Q: The target is an AraC effector-binding domain-containing protein.

Target sequence: MEPEIKSKSVFTVVGMKYRGKNENNEVPQFWDKFVPRMNEIKHAVGPAYGVMDNYDEKSGEFDYVAGLEVDSTADIPKGMVSMDVPERTYAVFTCTLPTLFEAFQHAYKTWLPQSGYKRAEGPEFEFYDENFNPEDENSKMYIYIPVVKT

Starting minibinder sequence: MDPRERRLVTRLLASIALVLVLSGSVPLFDRIAAAFRRSIESLSDEVQELAERYFAALRPRVERTSRRRRRQ

Folding the sequences together gives this model.
């Protein structure tokens, strides 16, 4: 599996933020809060993102944002946040929902170590384009991992 | 259990949860869970148990969406 190397300009996600370690299985409860409120995000321009950032190796805490890409941060719903995802170069891996874990393992354990790149600072995320059909297990989705040449 | 394995599995399960719940498709959920289980078979028993607890928590939420869509 070979990724495409792509530049992606800054974009903004509006949604709900989780910070923690998921030690008490809190992340499913977080989705229960977010899903009914997704339609409150009025300036959404795309499908959902799950964005991972700010992992603290010492504490084990990480940020996770479930949200939608927006073209304006006006009218952010109460209890939601905006997050700018910075301009970066990404290694972009194509996969499907059934193969997501294997693709992620390949990217970090196989491809990255021999690629001539290293993991850059910044968020990583999954991207579901307009053609993604959650009812079709063969729908393509994409993993974006920020990279920089070594 | 390797903390990096726990974090990776937790992160990936969190990432797909929205898609699965919004699909409202129990057959899709079952197929994705089966594929995920096969992907993690080589990891520790503790990681596999974590994934099972996560799927058990998610499945009723997928069912709820499925019932809501049939009523609409």
């Amino acid at each position: 599996m070979e990724p495409e190397i792509k530049s992606k300009s800054v974009f903004t996600v509006v949604g709900m933020k989780y910070r923690g370690k998921n030690e008490n299985n809190e992340v499913p409860q977080f989705w229960d809060k977010f899903v009914p409120r997704m339609n409150e995000i009025k300036h959404a321009v795309g499908p959902a993102y799950g964005v991972m950032d700010n992992y603290d190796e010492k504490s084990g805490e990480f940020d996770y944002v479930a949200g939608l890409e927006v073209d304006s941060t006006a009218d952010i719903p109460k209890g939601m946040v905006s997050m700018d995802v910075p301009e970066r170069t990404y290694a972009v891996f194509t996969c499907t929902l059934p193969t997501l874990f294997e693709a992620f393992q390949h990217a970090y354990k196989t491809w990255l170590p021999q690629s001539g790149y290293k993991r850059a600072e910044g968020p990583e995320f999954e991207f579901y384009d307009e053609n993604f059909n959650p009812e079709d297990e063969n729908s393509k989705m994409y993993i974006y991992i920020p990279v920089v040449k070594t | 259990m390797d903390p990096r394995e726990r974090r990776l599995v937790t992160r990936l399960l969190a990432s797909i949860a929205l898609v699965l719940v919004l699909s409202g498709s129990v057959p899709l959920f079952d197929r994705i869970a089966a594929a995920f289980r096969r992907s993690i078979e080589s990891l520790s028993d503790e990681v596999q148990e974590l994934a099972e607890r996560y799927f058990a928590a998610l499945r009723p939420r997928v069912e709820r969406t499925s019932r809501r869509r049939r009523r609409q």

A: All structures and binding outcomes discussed here are computed predictions, not assay measurements.

Q: What does A14L do? In the binder's first helix, A14 rests against target V27 and Y64, and its backbone hydrogen-bonds to Y64.

A: The predicted effect is neutral, so the starting design stays. Leucine also reaches target Y18, W31 and F62, and the backbone hydrogen bond moves to W31. Touching more of this aromatic surface brings no evident benefit.

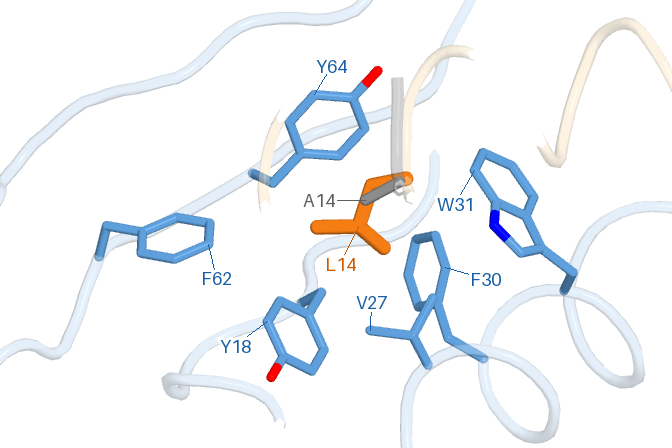
A14L beside target V27, W31, F62 and Y64, with the old side chain gray, the new one orange and target residues blue. Each close-up shows one of several predicted models, with close polar atoms joined by dashes; the text goes by what most predictions agree on, which may be fewer bonds.

Q: And R53F, in the third helix, where arginine only grazes target N25?

A: Expected affinity is essentially unchanged, and the change is dropped. Phenylalanine lies against N25, but a polar loop residue probably offers an aromatic ring little to gain.

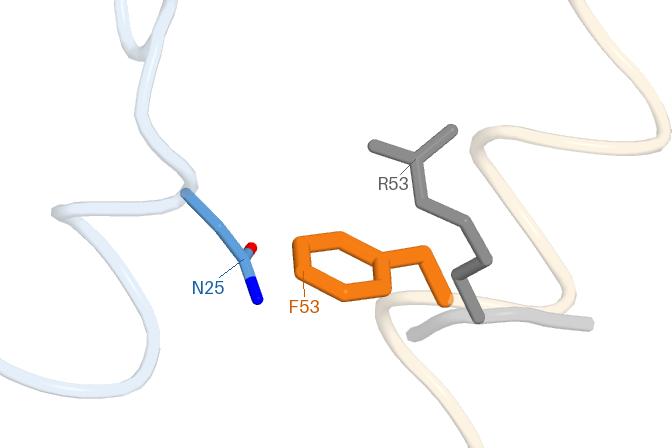
R53F next to target N25.

Q: V9A trims a first-helix valine that just brushes target F101. Does that matter?

A: Binding is predicted to stay about the same, and valine is retained. Alanine makes similarly faint contact with F101, suggesting that the extra methyl groups contribute little here.

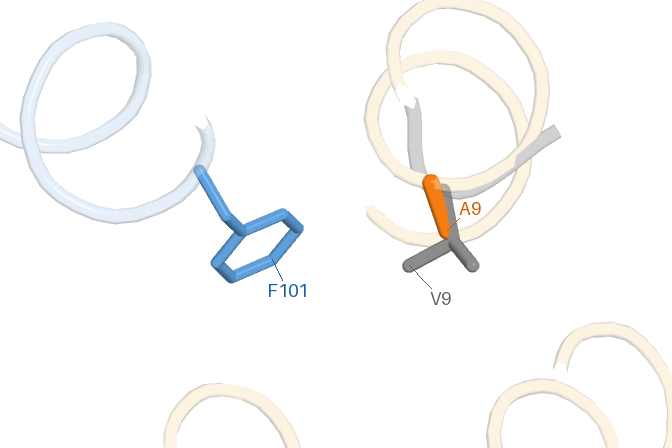
V9A alongside target F101.

Q: What about R11V and A17G together? Both are in the first helix, where R11 touches target M52 and F104 and forms a salt bridge with E124, while A17 sits against target W31.

A: The pair is expected to enhance affinity greatly, and this variant becomes the best design so far. Binder V11 gives up the salt bridge and nestles against target M52, F62 and Y64, while G17 hardly meets W31. Elsewhere, binder S15 gains a hydrogen bond to target Y64, binder E5 a salt bridge to target K109, and binder L20 contact with target L97. A compact hydrophobic residue may suit the surroundings of position 11 better than a long charged one, and glycine may leave room for the tryptophan. Neither change is tested alone, so the credit cannot be divided.

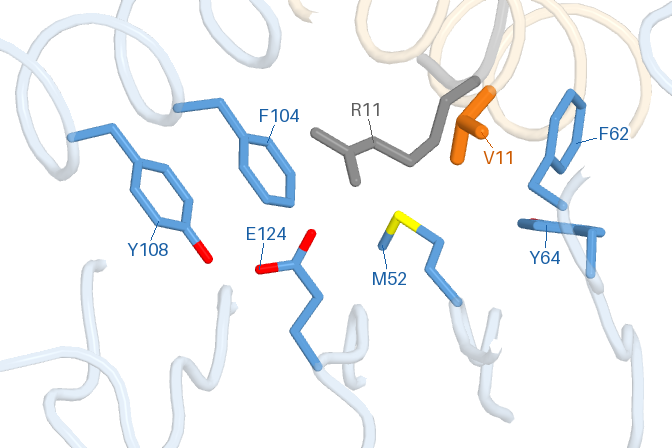
R11V among target M52, F62, Y64, F104 and E124.

Q: Building on that, what does S23V do? This serine, late in the first helix, touches target loop residues P134 and E135.

A: The predicted effect is strongly negative, so serine stays. Valine keeps only the P134 contact, binder V19 loses target F132, and binder A14 loses a backbone hydrogen bond to target W31. A branched, nonpolar side chain may fit poorly beside this loop and shift the helix.

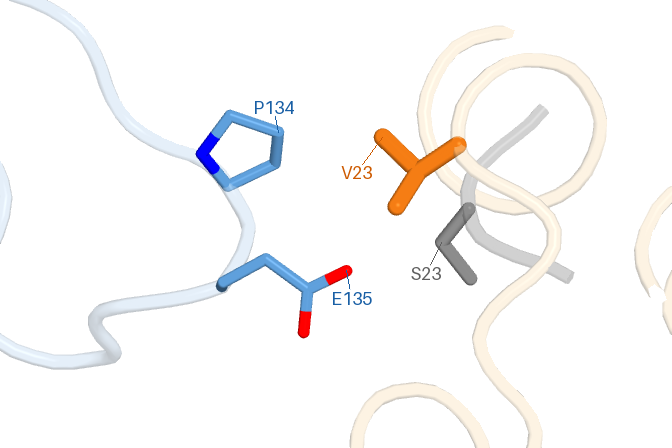
S23V near target P134 and E135.

Q: How does L18R fare? The first-helix leucine lies against target W31 and F34.

A: It is predicted to impair binding severely and is discarded. The binder cannot be placed reliably, so its new contacts are unknown. Burying a charge against two aromatic residues is a plausible cause.

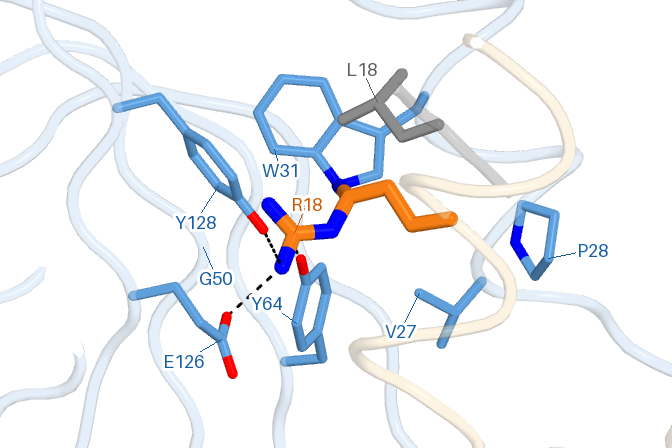
L18R with target W31, Y64, E126 and Y128.

Q: What happens with R4M, near the binder's N-terminus, where arginine is in marginal contact with target E57?

A: Methionine is expected to reduce affinity, so R4 remains. It finds no consistent partner, and binder T10 loses contact with target F62. Arginine may provide a loose attraction to the acidic E57 that a neutral side chain cannot.

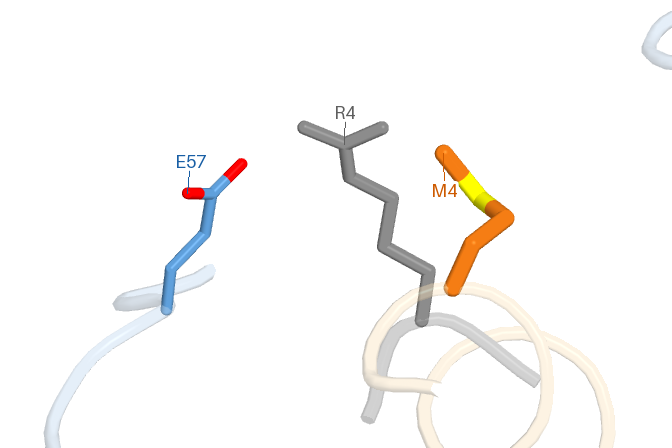
R4M beside target E57.

Q: And I16R, replacing a first-helix isoleucine that leans on target L97?

A: Here the predicted effect is sharply negative, and isoleucine is kept. No dependable bound arrangement emerges. The hydrophobic surface around L97 probably cannot compensate for stripping water from a charged group.

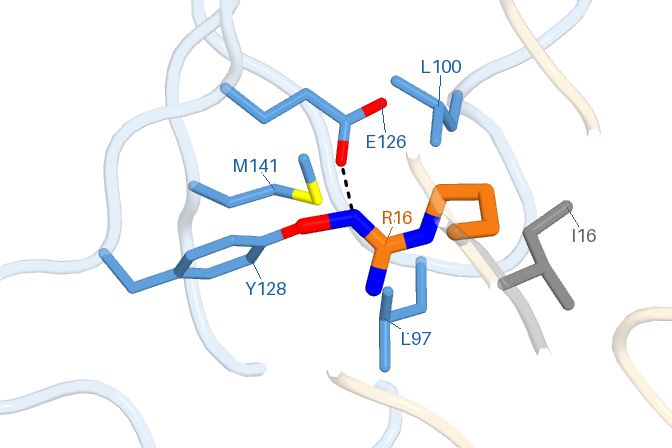
I16R with target L97, L100, E126 and Y128.

Q: Suppose E5N and F36R come together. Binder E5 forms the salt bridge with target K109, and F36, in the second helix, touches target F101.

A: This variant is expected to reduce affinity greatly and is set aside. Its position on the target is uncertain. It removes both a charge pair and an aromatic contact, and either loss could contribute.

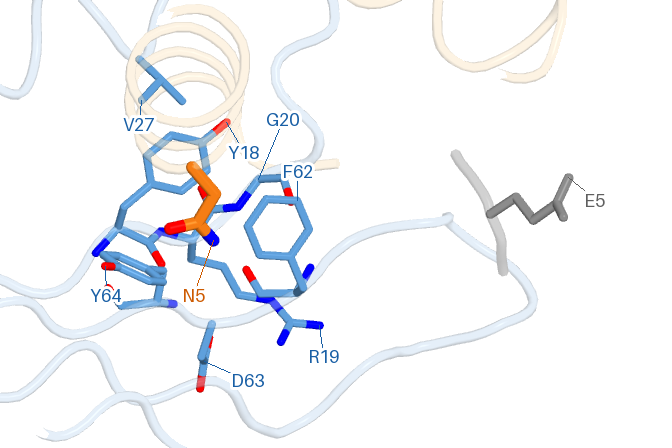
E5N, with the variant laid onto the earlier design's pose, near target Y18, V27, F62 and Y64.

Q: What about L22M with F36K? In the first helix, L22 meets target V35, M38 and P134, while F36 again starts against target F101.

A: Together they are predicted to impair binding severely, again with no trustworthy placement, and neither is kept. Both variants that put a positive charge at position 36 fare badly, which suggests that F101 needs a nonpolar partner. Each carries a second change, however, so that remains an inference.

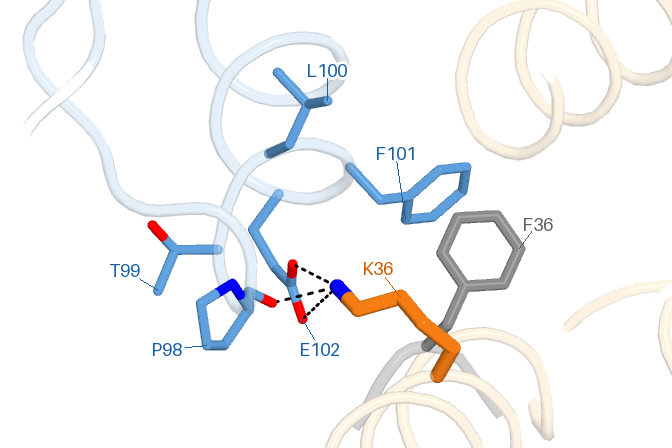
F36K beside target P98, L100, F101 and E102.

Q: V11F enlarges the binder valine that touches target M52, F62 and Y64. What follows?

A: The predicted effect is negative, and V11 stays. Phenylalanine retains M52 and Y64 but trades F62 for target F104, and the salt bridge from binder E5 to target K109 disappears. With both arginine and phenylalanine appearing in poorer designs, this site seems to prefer a compact side chain.

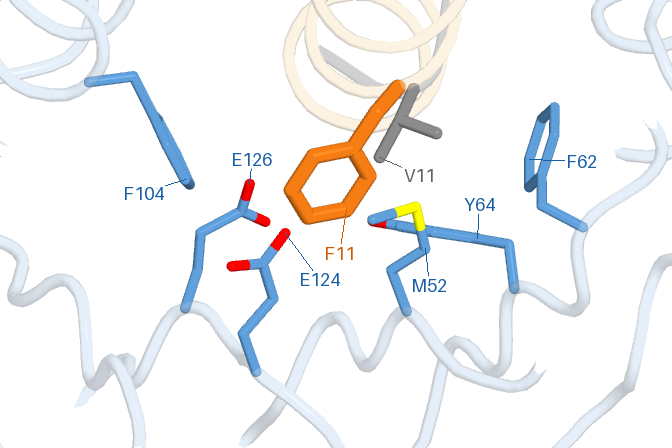
V11F among target M52, F62, Y64 and F104.

Q: What does P3R do at the start of the first helix, where proline scarcely reaches target Y55?

A: It is expected to reduce affinity, so proline is retained. The arginine does gain a backbone hydrogen bond to Y55 and bonds to the backbone of target E57 and K58. However, binder E5 loses its salt bridge, and binder Y54 loses a hydrogen bond to target W31. The new bonds may not repay those losses, or proline may simply start the helix better.

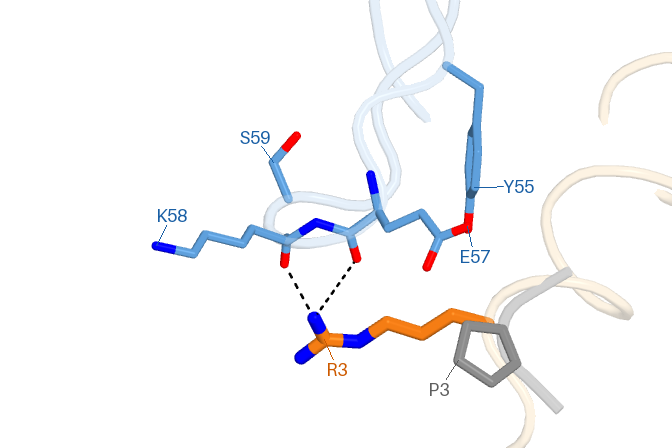
P3R near target Y55, E57 and K58.

Q: And R61L? This third-helix arginine touches target P28, Q29 and D32, hydrogen-bonding to the P28 backbone and forming a salt bridge with D32.

A: Leucine is predicted to impair binding greatly and is not adopted. It still touches D32, but its side chain can make neither polar interaction. Binder S15 also loses its hydrogen bond to target Y64. Arginine probably helps secure the third helix beside this acidic spot.

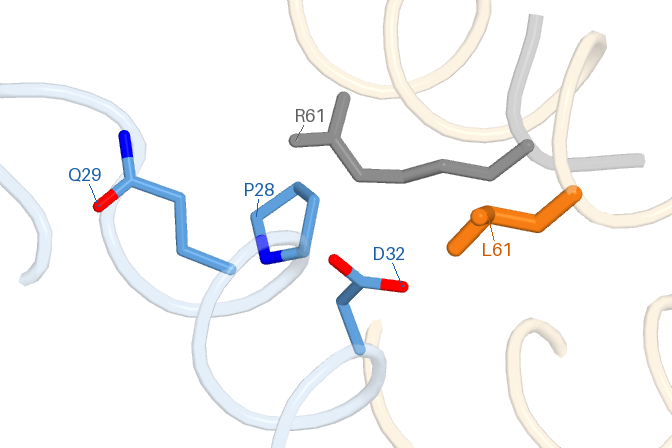
R61L with target P28, Q29 and D32.

Q: L18F returns to the binder leucine against target W31 and F34. How does it compare?

A: It is predicted to improve binding, making this the best design so far. Phenylalanine keeps both partners and extends to target V35, M38 and A66, while binder V21 picks up target W31. The ring appears to fill a hydrophobic pocket more completely, consistent with the poor result for arginine here. The binder's E5 salt bridge is lost too, so that pairing seems dispensable.

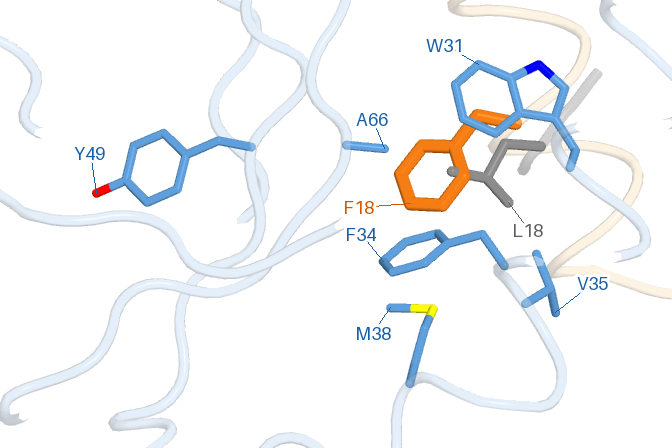
L18F among target W31, F34, V35, M38 and A66.

Q: With F18 in place, what about S15M? The first-helix serine touches target Y64 and hydrogen-bonds to both Y64 and E126.

A: The predicted effect is strongly negative, so serine is kept. Methionine contacts target F104 and E126 but makes neither hydrogen bond. This looks like a polar spot within a hydrophobic surface, where a small hydroxyl group satisfies partners that methionine would merely cover.

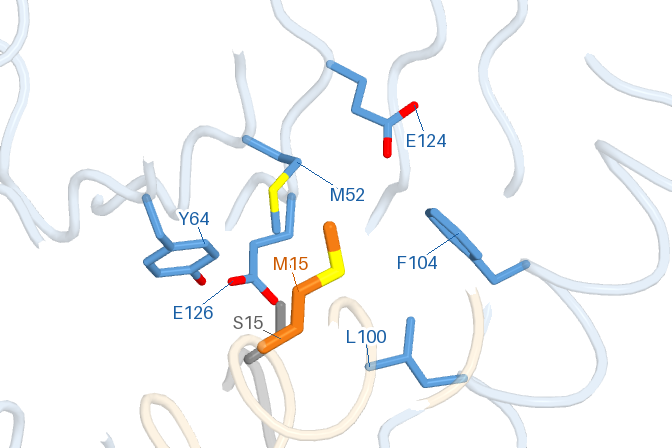
S15M beside target Y64, F104 and E126.

Q: How about V19Y, one turn along, where valine meets target L97, Y128, F132 and P134?

A: Tyrosine is expected to reduce affinity greatly, and valine remains. The ring keeps the first three partners but loses P134. Binder L20 also parts from target L97, and binder V21 from target W31. The site is probably too tight for tyrosine to fit without displacing its neighbours.

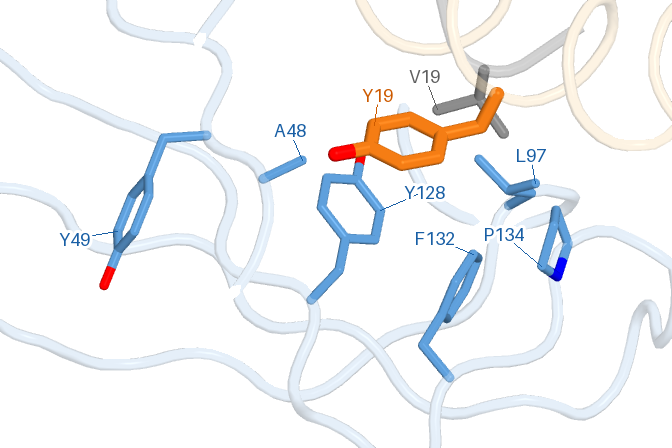
V19Y with target L97, Y128, F132 and P134.

Q: What does L12T do? This first-helix leucine lies against target L100, F101 and F104.

A: The predicted effect is positive, and the change is carried forward. Threonine keeps L100 and F101 while giving up F104. Binder P3 gains contact with target E57 and a backbone hydrogen bond to target Y55, and binder L8 exchanges target F101 for Y108. A smaller residue may let the helix settle differently, but other contacts are lost as well, so the explanation is unclear.

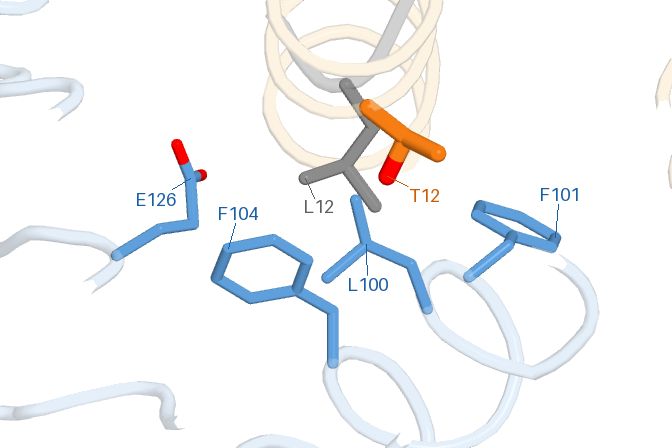
L12T near target L100, F101 and F104.

Q: Which design is best overall?

A: The one combining R11V, L12T, A17G and L18F. These changes are expected to enhance affinity greatly over the starting design, and the interface is modelled with confidence.

Its sequence: MDPRERRLVTVTLASIGFVLVLSGSVPLFDRIAAAFRRSIESLSDEVQELAERYFAALRPRVERTSRRRRRQ

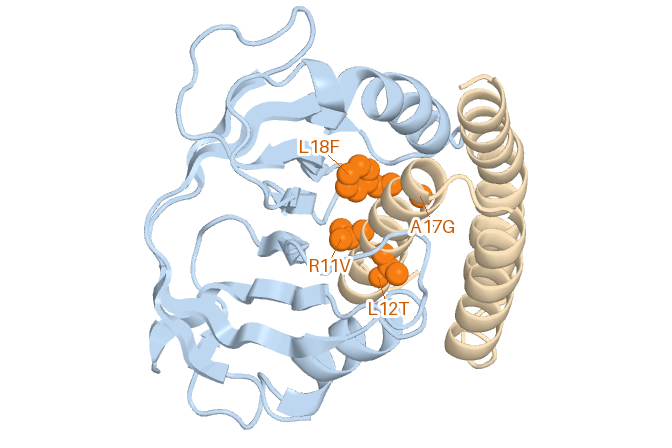
The whole final complex, with the target pale blue, the binder pale orange and side chains that differ from the start as orange spheres.

Q: So what does this target want from a binder?

A: The predictions favor a first helix with carefully matched side-chain sizes. Binder position 18 suits an aromatic ring in the pocket formed by target W31, F34, V35, M38 and A66. Positions 11 and 19 suit compact valines, facing target M52 and Y128 respectively, and position 16 suits a hydrophobic residue against target L97. Threonine is preferred to leucine at 12, while glycine at 17 is supported only in combination with V11.

They also favor specific polar residues on the binder: serine at 15 for target Y64 and E126, serine at 23 beside target P134 and E135, and arginine at 61 near target P28 and D32. Binder P3 and R4 are worth keeping, as is probably F36 against target F101.

The changes to avoid, by these predictions, are positive charge at 16, 18 and perhaps 36, large rings at 11 and 19, and nonpolar replacements at 15, 23 and 61.